User: The surface this nanobody covers is a patch of helices and loops on an HTH domain-containing protein from Sulfolobaceae.

The target sequence is: MDMELTPRLQDIIEILKVKGEVNVQDLALQLKVSPKTAKGYVRELERLGYASMDESGNIKLALDNSNQIEKNS

The starting nanobody is: EVQLVESGGGLVQAGGSLRLSCAASGFLSSINIMTWYRQAPGKEREWVAAITSGGTTYYADSVKGRFTISRDNSKNTVYLQMNSLKPEDTAVYYCNVLLLPRGGRVYEYWGQGTQVTVSS

Backbone model:
């Protein structure tokens, strides 16, 4: 059963699409939430496999840069 | 592979209306987001409106109240109804789809764009 993305998670995906990469602190400011809350949203996107966050708090979509199906050997 | 084909662009006078369509062909994951972007000459591409496969919509502030995004999931087609058009809306409008298949990874496809020109 496919899950509907919440409006908040959708907002984050669109921000990442536009900016390519955004720091979680800046994301929190843009969304007008605490950094803890922003991290929670990002962890949910990571759990779904749609985003990643590095050690410095920088977030990007888990985008396949080739636009190809992942069967390239 | 997904192909996106935009249509409905053209020349229109200020205050007028246009309806853009974007038909997606190929395999779409059940969770996907279809988005309209636009790019005016000499400006960065900007996000306009998005609609999820579940029907939730989002709009940039500059178009709220004037533009309406909708989709027909049976046809994998997204529409942008543009009312009260202004010269500032002049741009090439691009359709975009993000595929969010189970198991992760995000795939993105772009259409070739359709020109919208709003004259005063």
């Amino acid at each position: 059963m496919d899950m509907e993305l919440t409006p908040r998670l959708q907002d984050i995906i669109e921000i990442l699409k536009v900016k390519g990469e955004v720091n979680v602190q800046d994301l929190a400011l843009q969304l007008k939430v605490s950094p803890k809350t922003a991290k929670g949203y990002v962890r949910e996107l990571e759990r779904l496999g749609y985003a990643s966050m590095d050690e410095s708090g920088n977030i990007k979509l888990a985008l396949d840069n080739s636009n190809q199906i992942e069967k390239n050997s | 592979e997904v192909q996106l084909v935009e249509s409905g662009g053209g020349l229109v006078q200020a205050g007028g209306s246009l309806r853009l369509s974007c038909a997606a062909s190929g395999f779409l994951s059940s969770i996907n987001i279809m988005t309209w972007y636009r790019q005016a000459p000499g400006k960065e591409r900007e996000w306009v409106a998005a609609i999820t496969s579940g029907g939730t919509t989002y709009y940039a502030d500059s178009v709220k109240g004037r533009f309406t995004i909708s989709r027909d999931n049976s046809k994998n087609t997204v529409y942008l109804q543009m009312n009260s058009l202004k010269p500032e809306d002049t741009a090439v409008y691009y359709c975009n789809v993000l595929l969010l298949p189970r198991g992760g990874r995000v795939y993105e496809y772009w259409g070739q764009g359709t020109q919208v020109t709003v004259s005063s």

How do they meet?

Expert: Structures and binding outcomes alike are computed here, with nothing measured. Numbering runs sequentially along each chain, without an antibody scheme.

The nanobody's CDR1, CDR2 and framework cover a target helix bearing Q10, D11, I13, E14, K17 and V18. Its CDR3 reaches the target's loop residues Y50 and A62 to D64. Each mutant is built on and compared with the incumbent, the best design so far.

User: What do T52H and Y58T do in CDR2?

Expert: They are expected to hurt. The binder's T52 rests against target Q10, and its Y58 against target D11. The mutant has no reliable pose, so new contacts are unknown and neither swap can be singled out.

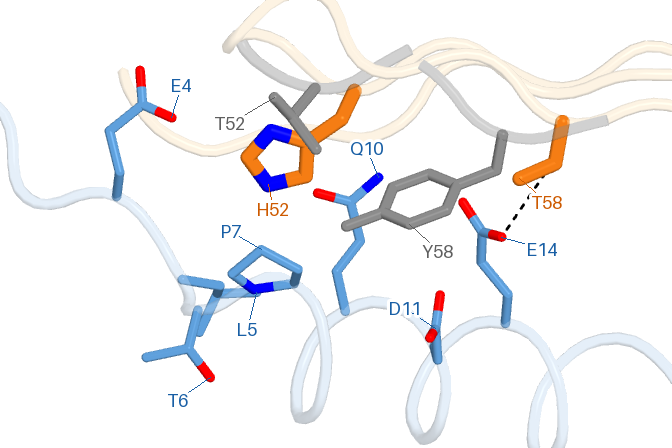
Y58T and T52H near target Q10, D11 and E14, with old side chains gray, new ones orange and target residues blue. Only one of the repeated predictions is pictured each time, with dashes for its possible hydrogen bonds; the text goes by what most predictions agree on, which may be fewer bonds.

User: And Y58R with E108F?

Expert: That mutant ranks worse. It gives up the tyrosine against target D11 and a CDR3 glutamate that only grazes target K17, L63 and N67. Arginine might seem suited to an aspartate, but no dependable pose emerges to support that pairing.

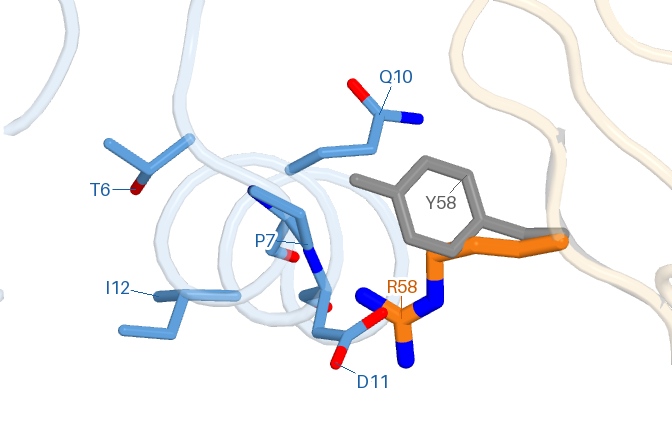
Y58R laid onto the incumbent's pose, near target Q10 and D11.

User: What about A50S, T52S and Y107R?

Expert: Together they are predicted to boost binding, and this becomes the incumbent. The binder's S50 hydrogen-bonds to target E14, which alanine hardly reached, while S52 sits more loosely on target Q10. R107 keeps tyrosine's packing on target D64 and adds a salt bridge. These polar pairings plausibly outweigh the losses, including the bond from framework W47 to target E14.

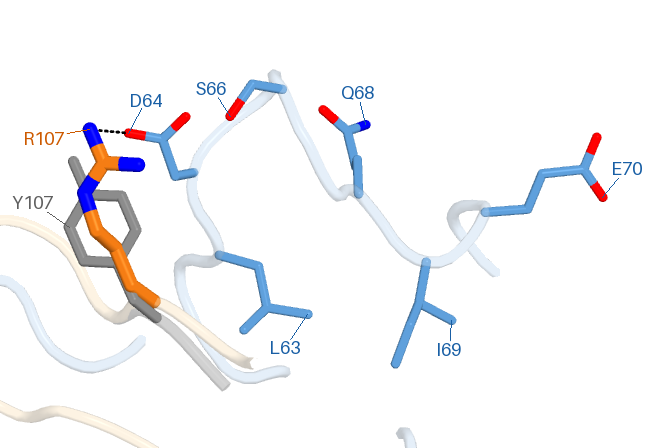
Y107R beside target L63, D64 and Q68.

User: How do G103W and V106G fare in CDR3?

Expert: They bring a predicted gain, and both are carried forward. W103 lies against target L48, where glycine had no stable contact. G106 gives up valine's packing on target Y50 and L63 but retains the backbone hydrogen bonds to target A62 and D64.

Nearby, the binder's G104 gains a backbone bond to target L48, R105 meets target L63, and E108 forms a salt bridge with target K17. Although T35 and L100 of the binder lose hydrogen bonds, the loop seems better seated.

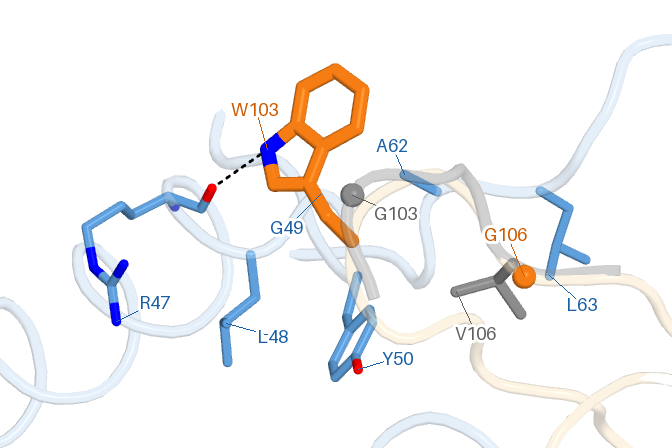
V106G and G103W near target L48, Y50, A62 and L63.

User: What happens with R102Y and R107S?

Expert: The mutant is far less likely to bind, by the model. Y102 packs on target M1 and M3, which arginine only brushed. S107, however, loses the salt bridge to target D64 and merely skims target N65. The missing charge pair is the likelier cause, though the swaps come together.

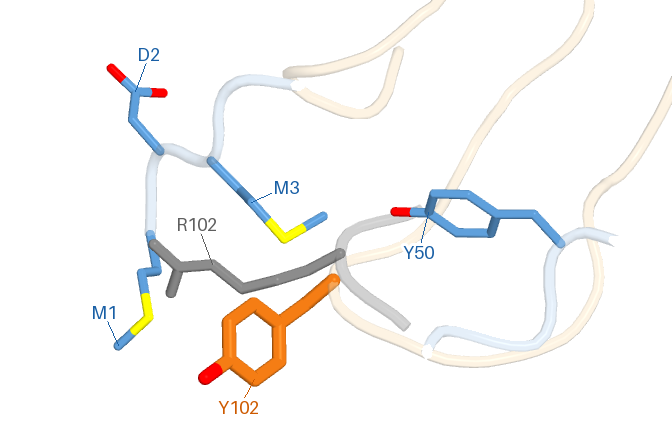
R102Y near target M1, M3 and Y50.

User: And G106Y alone?

Expert: It ranks far worse. Glycine's backbone bonds to target A62 and D64, whereas the tyrosine mutant has no trustworthy pose. A large ring may not fit where the backbones approach so closely.

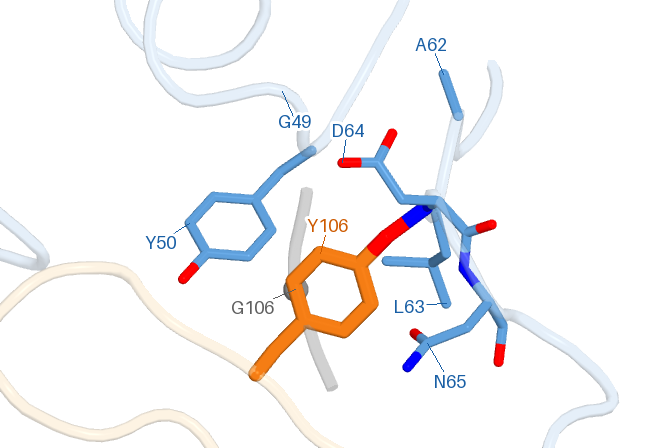
G106Y beside target Y50, A62, L63 and D64.

User: What about R105K, G106V and E108D?

Expert: They are predicted to diminish binding. K105 keeps contact with target D64 but loses arginine's packing on target A62 and L63 and its bond to the L63 backbone. V106 regains side-chain packing but drops the backbone bond to target A62. D108 touches target L63 instead of pairing with K17, and the binder's G104 lets go of target L48. Any of these could contribute.

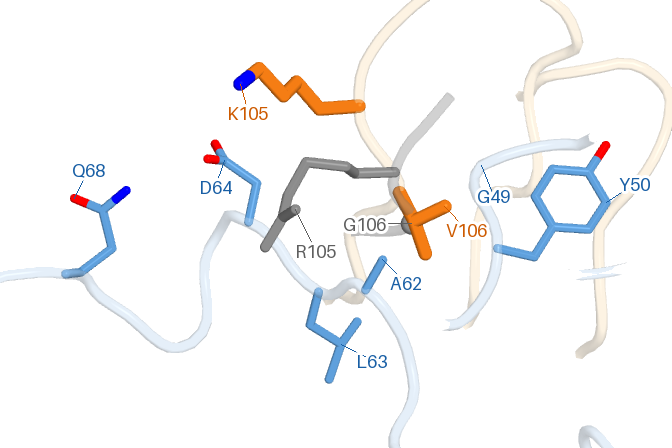
G106V and R105K near target Y50, A62, L63 and D64.

User: What if R107Y restores the original tyrosine?

Expert: That is a large predicted loss. Tyrosine lies against target D64 but cannot form arginine's salt bridge, and the backbone bond from binder G104 to target L48 also goes. This lone swap shows the arginine's value in the model, probably through its positive charge.

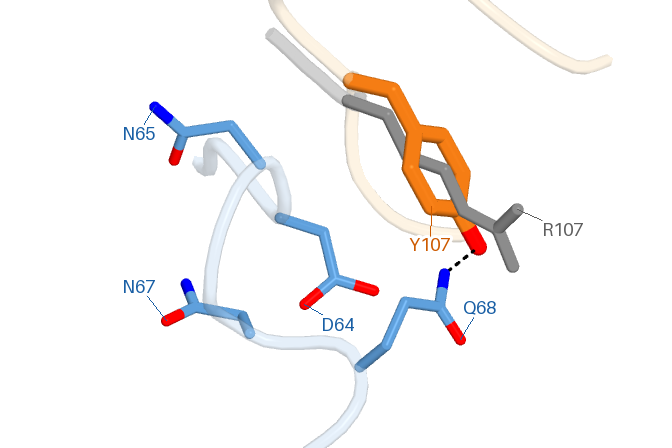
R107Y near target D64, N65 and Q68.

User: And reverting with S50A, S52T and G106V?

Expert: That is expected to hurt badly. A50 cannot hydrogen-bond to target E14, and T52 scarcely reaches target Q10, to which serine bonds in the incumbent. V106 packs on target Y50 and L63, but the backbone bonds to target A62 and L48 disappear. Both CDR2 and CDR3 lose contacts, so the cost cannot be pinned on one swap.

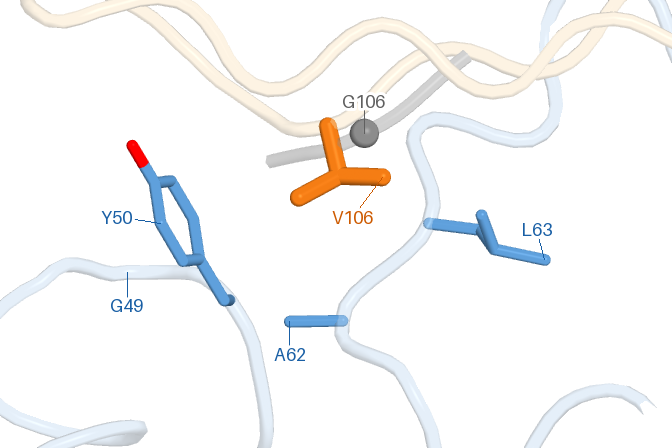
G106V among target G49, Y50, A62 and L63.

User: How about S50V with L98R?

Expert: The pair ranks much worse, and no convincing pose is found. Valine lacks the hydroxyl that bonds to target E14. Arginine replaces a leucine resting on target K17, so it may bring like charges together. Either could be responsible.

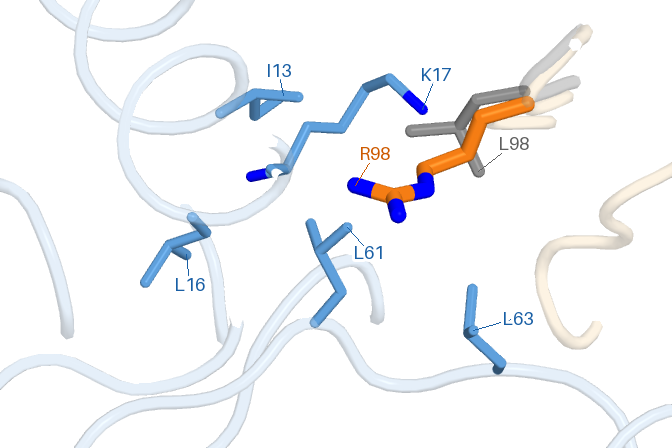
L98R laid onto the incumbent's pose, near target I13, K17 and L63.

User: What does G106A do?

Expert: It is predicted to diminish binding sharply. The backbone at this position bonds to target G49 instead of A62 and D64, while the binder's G104 and R105 lose their bonds to target L48 and L63. Even a methyl group seems to shift the loop, perhaps because it needs glycine's small size or backbone freedom.

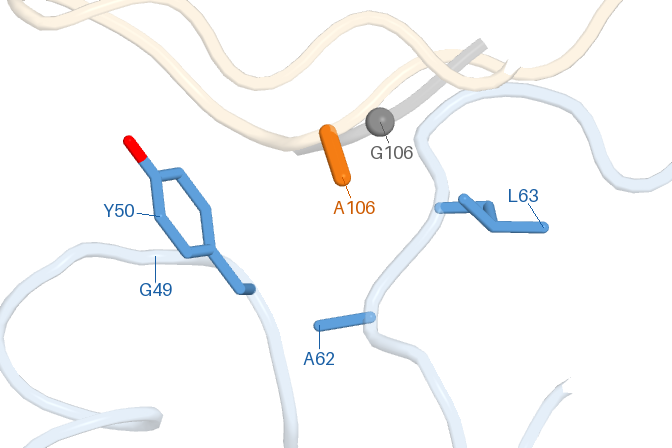
G106A beside target G49, Y50, A62 and L63.

User: And Y58H?

Expert: It ranks far worse. Histidine keeps tyrosine's packing on target D11 and E14 and its hydrogen bond to D11, and even adds one to E14. Elsewhere, the binder's I33 leaves target K17. The contacts do not explain so large a drop.

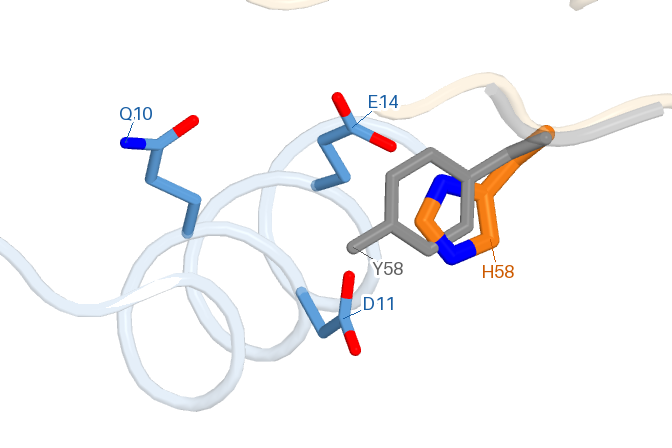
Y58H near target Q10, D11 and E14.

User: What about S50A, S52D and R105T?

Expert: A large loss is predicted, with no reliable pose. The swaps remove the serines that bond to target E14 and Q10 and the arginine lying along target A62 to D64. The acidic helix might also repel D52, but that is only an inference.

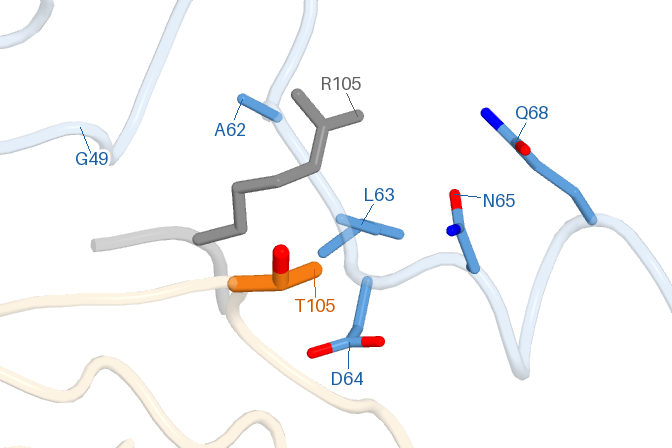
R105T laid onto the incumbent's pose, near target A62, L63 and D64.

User: And R102H, G104I and R105Q?

Expert: This mutant is much less likely to bind, by the model. In the incumbent, R102 makes only glancing contacts, G104 bonds to the backbone of target L48, and R105 bonds to that of target L63. Branched isoleucine could distort the loop, and glutamine is shorter than arginine and uncharged, but the pose is too uncertain to tell what matters.

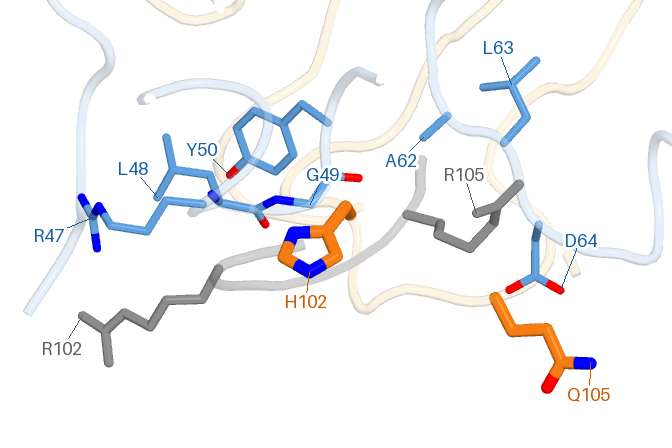
R105Q and R102H laid onto the incumbent's pose, near target L48, Y50, L63 and D64.

User: What does R105L do by itself?

Expert: It is expected to hurt considerably. Leucine still packs on target A62, L63 and D64, but its side chain cannot hydrogen-bond to the L63 backbone. Packing alone appears insufficient: arginine's polar tip, and perhaps its charge near target D64, seems to matter.

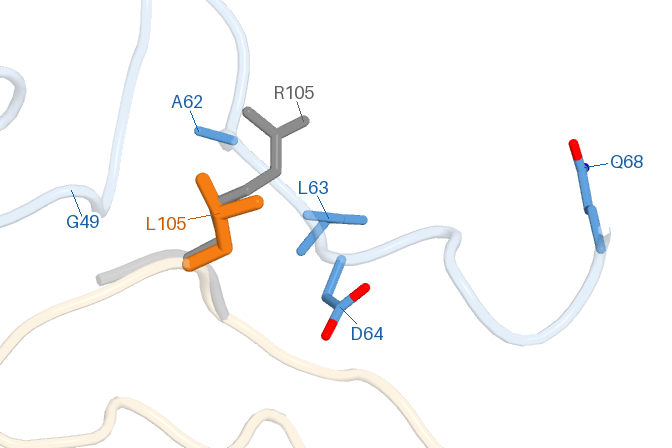
R105L alongside target A62, L63 and D64.

User: How do I31L and G106T fare?

Expert: They rank worse. In CDR1, L31 keeps target L5 and trades target M3 for Y50. T106 bonds to the backbones of target G49 and D64 but loses A62, while the binder's G104 and R105 lose their bonds to target L48 and L63. The resemblance to G106A points toward threonine, though leucine's share is unknown.

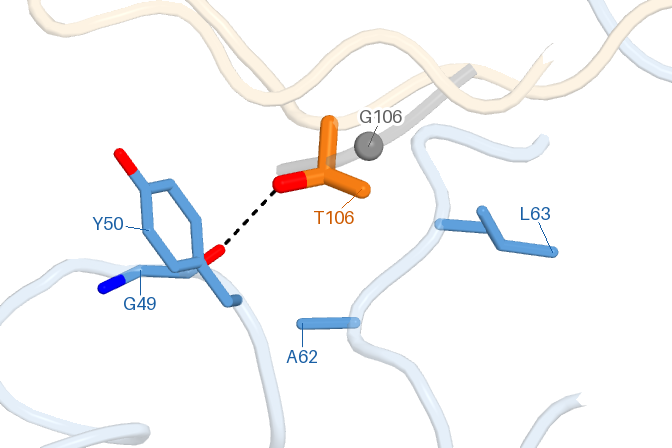
G106T near target G49, Y50, A62 and L63.

User: What about S52W?

Expert: It is expected to help, and becomes the incumbent. Serine touches and hydrogen-bonds to target Q10. Tryptophan spreads across target L5, Q10 and I13 and hydrogen-bonds to E14, so its ring plausibly covers hydrophobic surface while its NH satisfies the acid.

The binder's T35 also regains its bond to target K17. The mutant ranks better even though binder E108 loses its salt bridge, I33 leaves target I13, and Y58 stops packing on target D11.

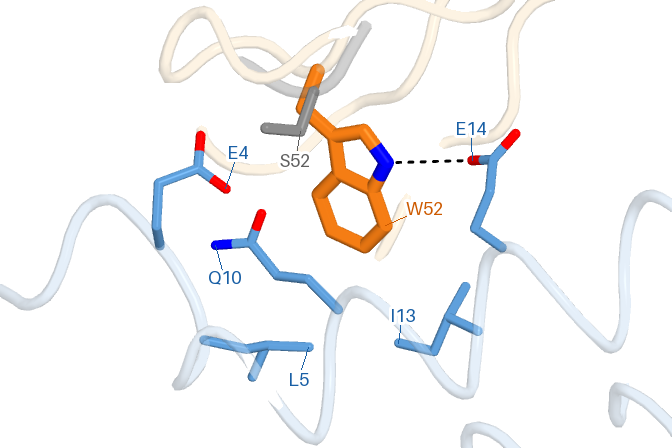
S52W near target L5, Q10, I13 and E14.

User: And I31T with Y58I?

Expert: They bring a predicted loss. T31 only grazes target L5, where isoleucine packed on both M3 and L5. I58 stays against target E14 but cannot make tyrosine's hydrogen bond to D11. At target K17, the binder's E108 salt bridge returns and the T35 bond goes. Either swap could account for the decline.

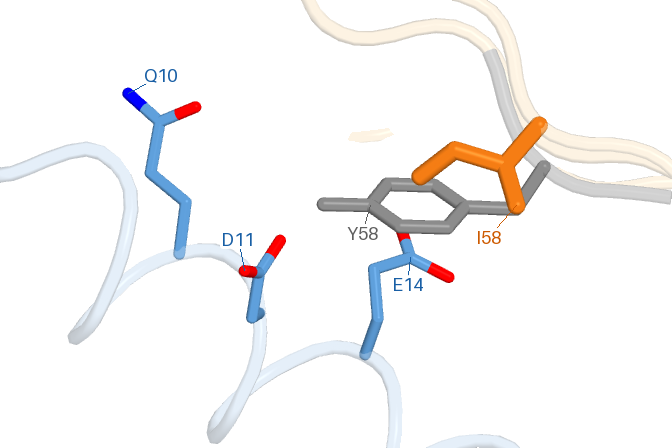
Y58I near target Q10, D11 and E14.

User: Which design stands best overall?

Expert: The S52W mutant, which ranks far better than the start and has a confidently predicted interface. Relative to the start, it carries A50S, T52W, G103W, V106G and Y107R.

Its sequence is: EVQLVESGGGLVQAGGSLRLSCAASGFLSSINIMTWYRQAPGKEREWVASIWSGGTTYYADSVKGRFTISRDNSKNTVYLQMNSLKPEDTAVYYCNVLLLPRWGRGREYWGQGTQVTVSS

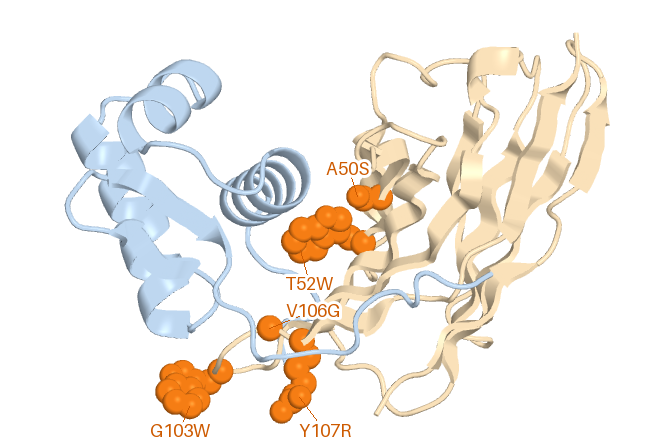
The final complex, with the target pale blue, the binder pale orange and side chains that differ from the start as orange spheres.

User: What does this target want from a binder?

Expert: Along the target's helix, the predictions favor hydrophobic cover combined with hydrogen bonding. The binder's W52 spans target L5, Q10 and I13 and joins S50 in bonding to target E14, while Y58 bonds to target D11. Binder I31 covers target M3 and L5, and I33, T35, N96 and L98 surround target K17.

In CDR3, they favor backbone pairing and positive charge. G104 bonds to target L48, beside the packing of W103, and G106 bonds to target A62 and D64. R105 and R107 both form salt bridges with target D64 in the final design.

The clearest support from lone swaps is for the binder's W52, Y58, R105, G106 and R107; S50 and W103 help only as parts of combinations. The predictions argue against adding a side chain at 106, removing the charge at 105 or 107, or replacing the tyrosine at 58, even with a residue that appears to keep its contacts.